Researcher: How does a binder cover exposed methionine, leucine and isoleucine side chains while also satisfying the polar and charged groups around them? That is the problem at this site on a putative zinc ribbon domain-containing protein from Bacillota.

The target sequence: MEKVSMCQSCSLPFNEEHAHFIVKEADGSQSIYCTNCYKDGKFLQPNLTMEEMIEMLVPILGRSLGEEKAREELSRVIPTLERWRKENKGLRNP

The starting 84-residue minibinder: QHPILKVAKTKQMAIFMGNHYIYYLYELVKEKGVNLKKEVREAEKEFEKKVEELKDEKDDEKFKEAMQDVFERLDKVLDEIENN

Backbone model:
């Protein structure tokens, strides 16, 4: 994964206007995570679940899309992101 | 209480959601092609100023109470974007 178009924790789009939201790793490389989610090699909210991430974003995106559509889109996208993909490669919570 | 602040359980969640709301407003201004970037920037500055003023506040609920007006201002900016 050499380049990503969005934060791999919260789906924040990475574009030129918001390049300052992309974290730089200690070795100087560009992170796949944004400064809202990640700092100094750690997630700012390390115990947050994927479902909680979705629910925090729903009221924001829902202001334009409606909450039902926003939840549908976030439920499709968020599980594909690197932060949450490790969880998806293991067993679902039984 | 503002609906977003009801979801935010902690000071850190509230800050995350406010930053993400501001980012969403910038994207919406760009998408709609409206001339309201200045209004988003001013709301962003007010949000950042309030966060800095409250940097030492450790009580999550006191922080959220103090942030109510800032989130309401973000709603007003959204309304301006949508009604243009």
């Amino acid at each position: 994964m050499e380049k990503v178009s969005m934060c791999q924790s919260c789906s924040l789009p990475f574009n030129e206007e918001h390049a300052h939201f992309i974290v730089k790793e200690a070795d100087g490389s560009q992170s796949i995570y944004c400064t809202n989610c990640y700092k100094d090699g750690k997630f700012l909210q390390p115990n947050l679940t994927m479902e909680e991430m979705i629910e925090m974003l729903v009221p924001i995106l829902g202001r334009s899309l409606g909450e039902e559509k926003a939840r549908e889109e976030l439920s499709r996208v968020i599980p594909t992101l690197e932060r949450w993909r490790k969880e998806n490669k293991g067993l679902r919570n039984p | 209480q503002h609906p977003i602040l009801k979801v935010a359980k902690t000071k850190q969640m509230a800050i995350f959601m406010g930053n993400h709301y501001i980012y969403y407003l910038y994207e919406l201004v760009k998408e709609k092609g409206v001339n309201l970037k200045k209004e988003v920037r001013e709301a962003e500055k007010e949000f950042e100023k309030k966060v800095e003023e409250l940097k030492d506040e450790k009580d999550d609920e006191k922080f959220k109470e103090a942030m109510q007006d800032v989130f309401e201002r973000l709603d007003k900016v959204l309304d301006e974007i949508e009604n243009n």

Modeller: All structures and binding effects here are computed predictions, not measurements. The binder's first helix lies across target Met56, Leu57 and Ile60 and the neighbouring loops, while its third helix reaches target Arg63. Each step makes substitutions in the template, meaning the best binder so far.

Researcher: How should p.Asp75Thr rank against the starting template?

Modeller: Level with it, by prediction. In the third helix, aspartate forms a salt bridge with target Arg63, which threonine only grazes. Binder Tyr21 also loses its hydrogen bond to that arginine. These links seem dispensable here, and the template stays.

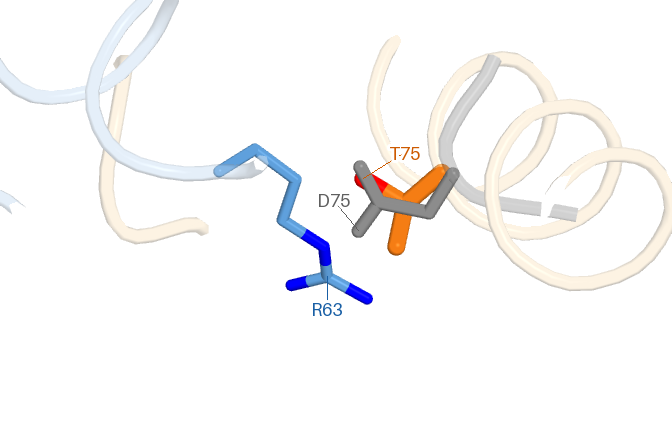
The p.Asp75Thr substitution beside target Arg63, with the old side chain gray, the new one orange and target residues blue. Each close-up shows one of several predicted models, with close polar atoms joined by dashes; some don't hold up in repeat predictions, and the text doesn't count them.

Researcher: Tell me what p.Tyr24Met with p.Glu82Lys does to affinity.

Modeller: The pair raises predicted affinity and enters the template. In the first helix, Met24 keeps tyrosine's contact with target Ile60 and trades a hydrogen bond to Ser64 for packing against Leu61. In the third, Lys82 hydrogen-bonds to the backbone of target Arg63, a residue the glutamate hardly reaches. Binder Glu27 also gains a hydrogen bond to target His18. Flexible nonpolar packing or the new donor could help, but neither is isolated.

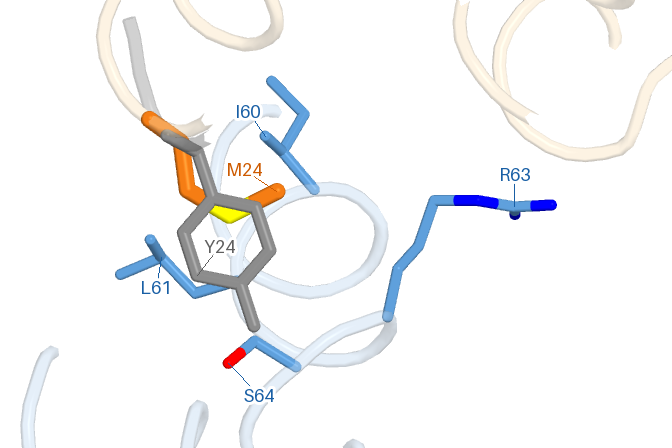
The p.Tyr24Met substitution with target Ile60, Leu61, Arg63 and Ser64.

Researcher: Does p.Lys30Glu do anything to binding?

Modeller: Not really; it is predicted to be neutral, so Lys30 stays. Both side chains rest against target Glu17 from the first helix. Glutamate brings like charges together, and binder Glu27 loses contact with target His18, yet neither change carries an evident cost.

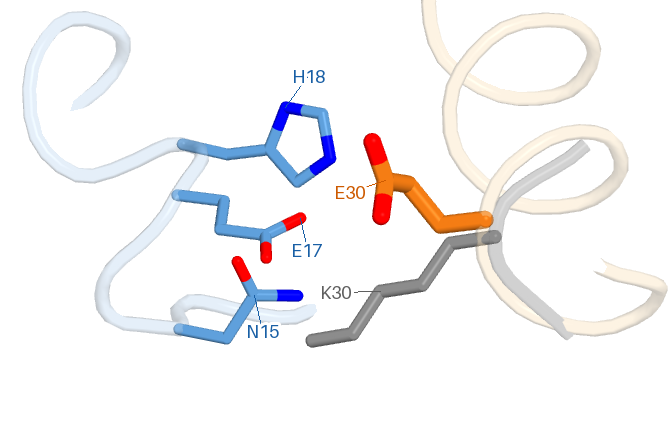
The p.Lys30Glu substitution near target Asn15, Glu17 and His18.

Researcher: Characterise the binding outcome of p.Leu78His.

Modeller: Unchanged binding in the model, and the template holds. Like leucine, this third-helix histidine leans on target Arg63. It adds a hydrogen bond to target Ser64, while binder Lys82 loses its bond to the Arg63 backbone, so gain and loss may cancel.

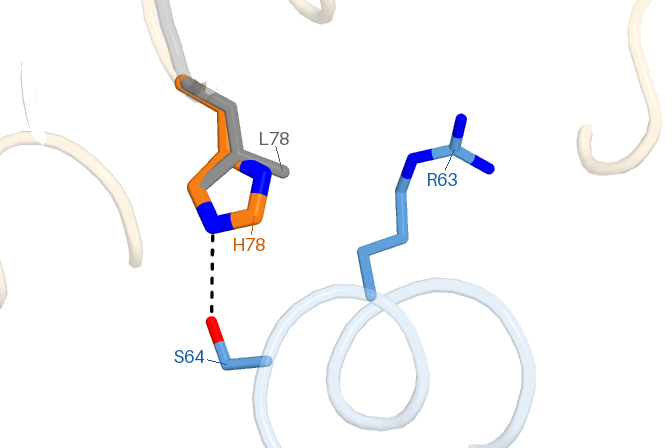
The p.Leu78His substitution beside target Arg63 and Ser64.

Researcher: What happens to binding when the binder carries p.Asp75Glu?

Modeller: Binding is expected to deteriorate, so Asp75 stays. The longer acid keeps the salt bridge to target Arg63, and that contact doesn't explain the decline. Elsewhere, binder Glu27 now sits close to target Glu17, a possible source of repulsion.

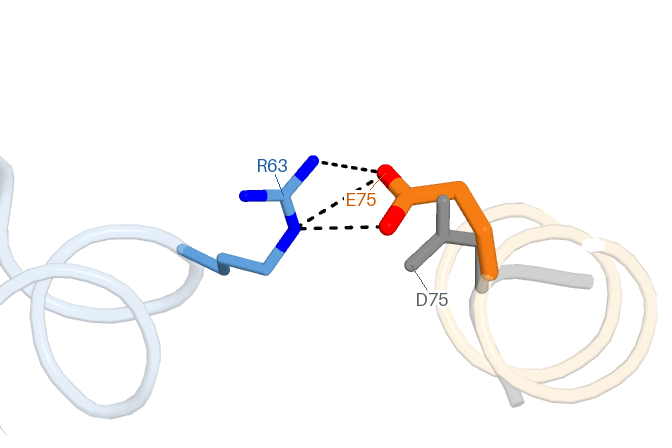
The p.Asp75Glu substitution with target Arg63.

Researcher: Where does p.Phe16Asn with p.Tyr21Ile rank against the template?

Modeller: Below it in predicted binding, so both first-helix changes are dropped. Phe16 nestles among target Cys10, Asn36, Met53, Met56 and Leu57. Asparagine adds a hydrogen bond to the Asn36 backbone but packs against only Asn36 and Met56. Ile21 retains target Ile60 while losing tyrosine's packing and hydrogen bond with Arg63. Lost aromatic coverage is a plausible cause, though either substitution could be responsible.

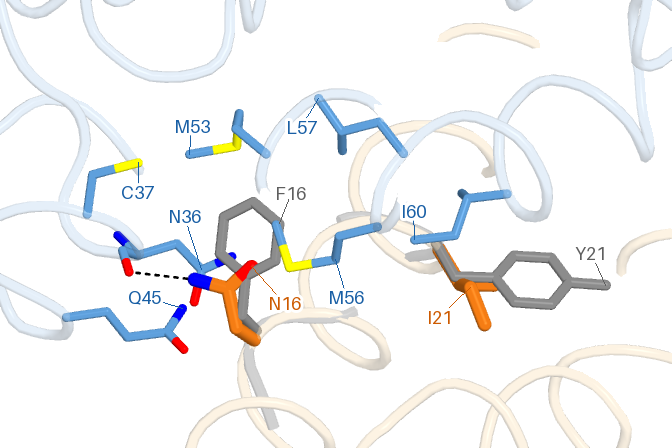
The p.Phe16Asn and p.Tyr21Ile substitutions among target Asn36, Met53, Met56, Leu57 and Ile60.

Researcher: What does p.Phe16Tyr do to affinity?

Modeller: It lowers computed affinity, and Phe16 remains. The ring still meets target Asn36, Met53 and Met56, but exchanges Cys10 and Leu57 for Cys37. Binder Gln12 also leaves target Gln45. This largely nonpolar pocket probably accommodates the added hydroxyl poorly.

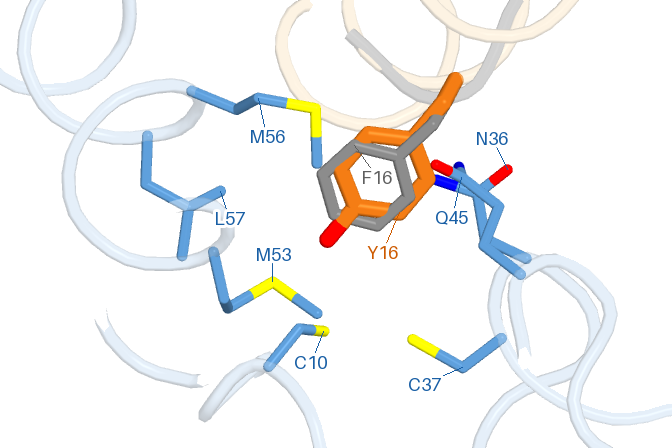
The p.Phe16Tyr substitution among target Cys10, Asn36, Cys37, Met53, Met56 and Leu57.

Researcher: Does p.Asn19Asp affect binding?

Modeller: Yes, it is predicted to weaken it, so Asn19 stays. This first-helix amide hydrogen-bonds to target Asn36, whereas aspartate merely touches it. Other contacts shift too, including loss of the bond from binder Phe16's backbone to Asn36. Aspartate has a similar shape but carries a charge and cannot donate a side-chain hydrogen bond, which may be the difficulty.

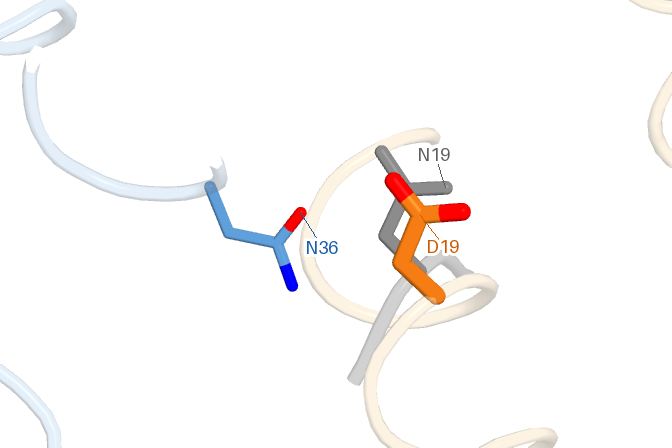
The p.Asn19Asp substitution beside target Asn36.

Researcher: Describe the binding outcome of p.His20Ile.

Modeller: Predicted binding is unchanged, as is the template. From the first helix, histidine touches target Cys10, Leu12, Leu57 and Ile60. Isoleucine keeps only the last two, where its nonpolar surface may compensate. Binder Phe16's backbone bond to target Asn36 disappears here too, so that loss alone is unlikely to explain the previous step.

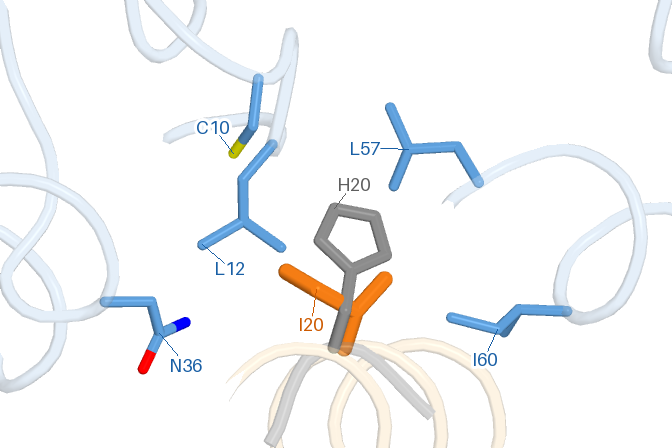
The p.His20Ile substitution with target Cys10, Leu12, Leu57 and Ile60.

Researcher: What happens to binding with p.Met17Glu and p.Glu27Arg together?

Modeller: It probably deteriorates, according to the model, and neither is kept. At binder position 17, glutamate retains methionine's contacts with target Met56 and Ile60, placing a charge against nonpolar side chains. Further along the first helix, Arg27 touches target Pro13 but gives up the hydrogen bonds to Asn15 and His18. Either cost could outweigh binder Ile4's new packing against target Pro59 and Ile60.

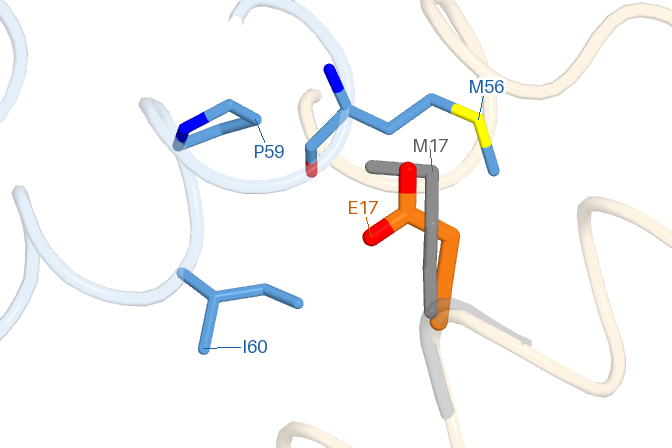
The p.Met17Glu substitution near target Met56, Pro59 and Ile60.

Researcher: How should p.Met17Gln rank against the template?

Modeller: Above it in predicted binding, and it becomes the new template. Glutamine preserves the packing against target Met56 and Ile60 and adds a hydrogen bond to the Met56 backbone. Binder Ile4 again gains target Pro59 and Ile60. The amide probably suits this spot because, unlike methionine or glutamate, it can donate to a backbone carbonyl, and it carries no charge.

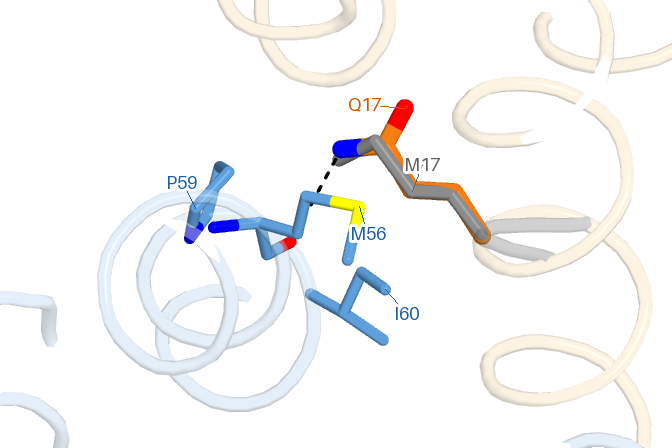
The p.Met17Gln substitution near target Met56, Pro59 and Ile60.

Researcher: Tell me what p.Met13Tyr with p.Asp75Tyr does to affinity.

Modeller: It lowers predicted affinity sharply, and both are discarded. In the first helix, Met13 touches target Met56; tyrosine also reaches Gln45, Leu48 and Glu52, hydrogen-bonding to the last. However, binder Gln12 loses target Gln45, and Tyr75 gives up the Arg63 salt bridge without finding a stable partner. Threonine loses that bridge at no predicted cost, so poorly accommodated bulk at either position may matter more.

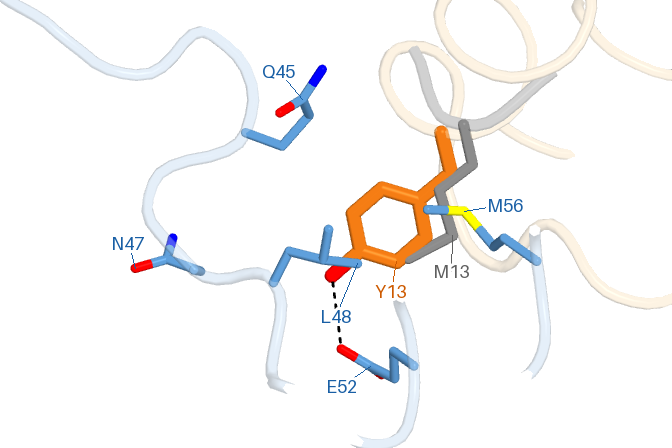
The p.Met13Tyr substitution among target Gln45, Leu48, Glu52 and Met56.

Researcher: Does p.Ile4Glu do anything to binding?

Modeller: Yes, it greatly weakens modelled binding, so Ile4 stays. This loop residue lies against target Pro59, Ile60 and Arg63. Glutamate keeps Pro59 and forms a salt bridge with Arg63, but loses Ile60, as do binder Gln17 and Tyr21. A charge pair apparently cannot replace that shared nonpolar packing.

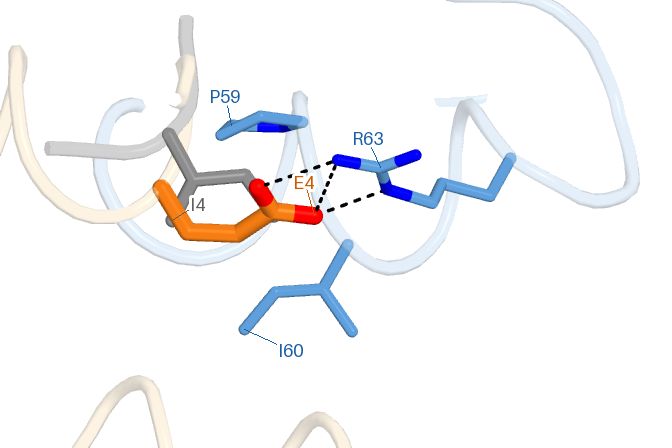
The p.Ile4Glu substitution beside target Pro59, Ile60 and Arg63.

Researcher: Characterise the outcome of p.Tyr23Trp.

Modeller: Unchanged binding is predicted, and Tyr23 remains. Either first-helix ring covers target Leu12, His18 and Phe21. Tryptophan gives up the packing and backbone hydrogen bond at target Pro13 and bonds to His18 instead, which looks like an even exchange.

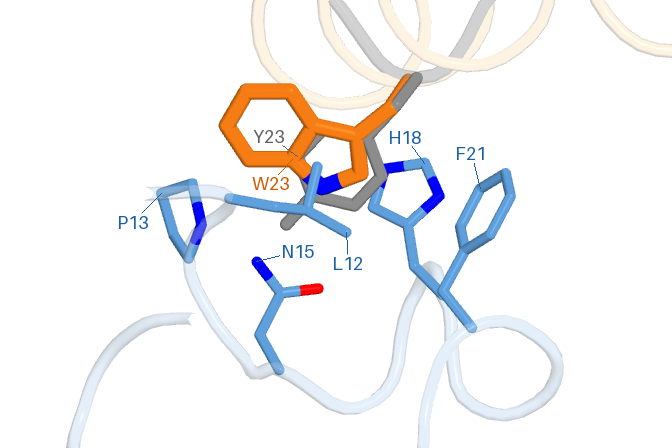
The p.Tyr23Trp substitution with target Leu12, Pro13, His18 and Phe21.

Researcher: What happens to binding when the binder carries p.Phe16Tyr with p.Gln17Gly?

Modeller: It is predicted to deteriorate severely, so neither carries forward. Tyr16 again swaps target Cys10 for Cys37, this time retaining Leu57. Gly17 loses the packing and hydrogen bond at target Met56 and scarcely meets Ile60, which binder Tyr21 also loses. Glycine tends to destabilise helices as well. It plausibly adds to tyrosine's penalty, but is not assessed alone.

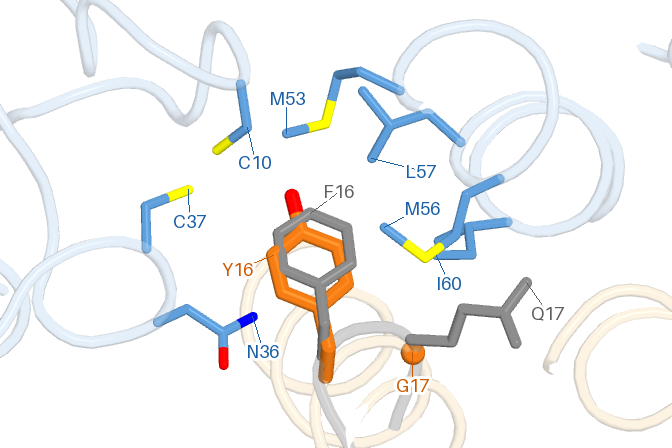
The p.Phe16Tyr and p.Gln17Gly substitutions among target Cys10, Cys37, Met56, Leu57 and Ile60.

Researcher: Where does p.Pro3Lys rank against the template?

Modeller: Level with it in expected binding, so the template keeps Pro3. This loop proline only brushes target Pro59 and Arg63, whereas lysine forms a salt bridge with target Glu67. Competition from water and the cost of ordering a flexible side chain may offset the attraction.

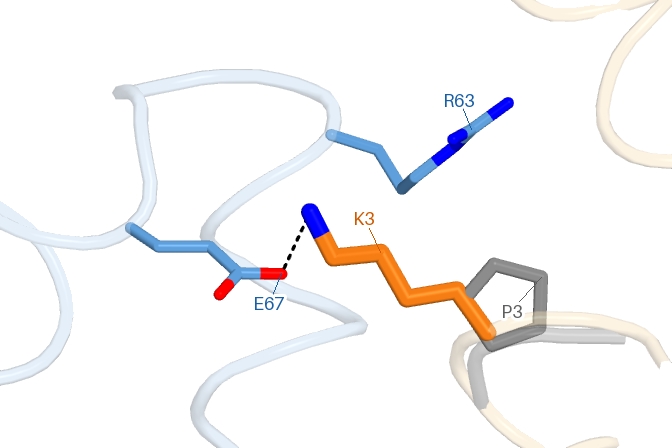
The p.Pro3Lys substitution near target Arg63 and Glu67.

Researcher: Tell me what p.Lys30Asn does to affinity.

Modeller: It leaves computed affinity unchanged, and Lys30 stays. Asparagine rests against target Glu17 just as lysine does. Positive, negative and neutral side chains all fare alike here, which suggests that charge at this position matters little.

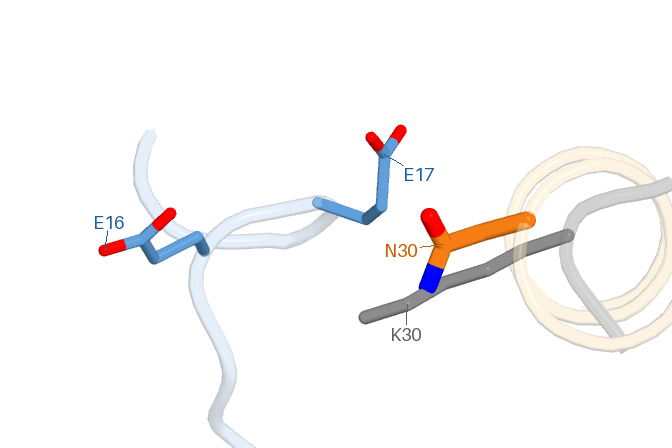
The p.Lys30Asn substitution near target Glu16 and Glu17.

Researcher: Does p.Leu78Asp do anything to binding?

Modeller: Yes, it strengthens predicted binding and joins the template. Where leucine only leans on target Arg63, aspartate forms a salt bridge. Binder Asp75 gains packing and a backbone hydrogen bond with the same arginine, and binder Met13 reaches target Glu52. Binder Met24 loses target Ile60, and binder Lys37 its salt bridge to target Glu17. Since histidine at position 78 makes no difference, the complementary charge probably matters more than polarity alone.

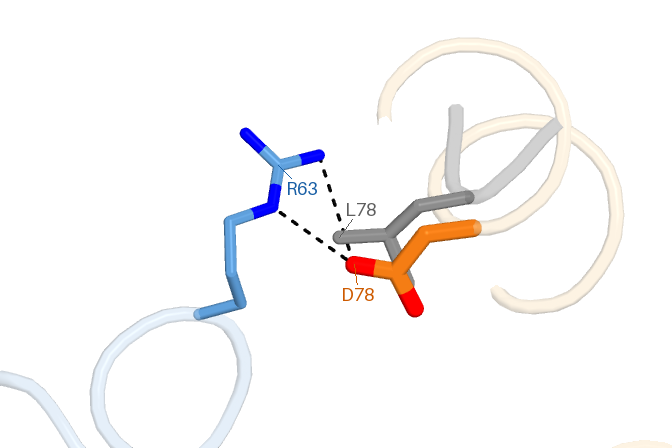
The p.Leu78Asp substitution beside target Arg63.

Researcher: Which design is best overall?

Modeller: The one combining p.Met17Gln, p.Tyr24Met, p.Leu78Asp and p.Glu82Lys. It ranks far above the start in predicted binding, and its interface is modelled with confidence.

Its sequence: QHPILKVAKTKQMAIFQGNHYIYMLYELVKEKGVNLKKEVREAEKEFEKKVEELKDEKDDEKFKEAMQDVFERLDKVDDEIKNN

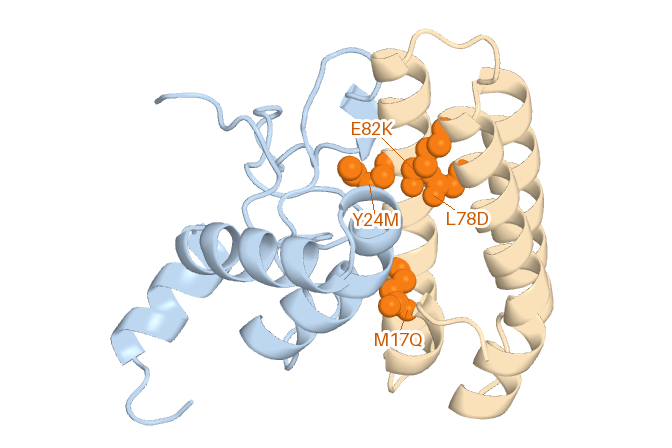
The whole final complex, with the target pale blue, the binder pale orange and the side chains that differ from the start as orange spheres.

Researcher: What does this target want from a binder?

Modeller: The predictions favor nonpolar packing at the centre: binder Phe16 in the pocket by target Met53, Met56 and Leu57, and binder Ile4 on target Pro59 and Ile60. Beside these they favor neutral amides, with binder Gln17 bonding to the backbone of target Met56 and binder Asn19 to target Asn36. Short acids at binder positions 75 and 78 suit target Arg63, while binder Met24 and Lys82 are supported only as a pair.

There is latitude elsewhere in the binder: position 20 accepts histidine or isoleucine, position 23 tyrosine or tryptophan, and positions 3 and 30 tolerate the changes tried. The predictions disfavor a hydroxyl on the ring at 16, acids at 4 or 19, and a longer acid at 75. Paired substitutions also caution against glycine or glutamate at 17 and tyrosine at 13 or 75. A new salt bridge looks worthwhile only where the central packing largely survives.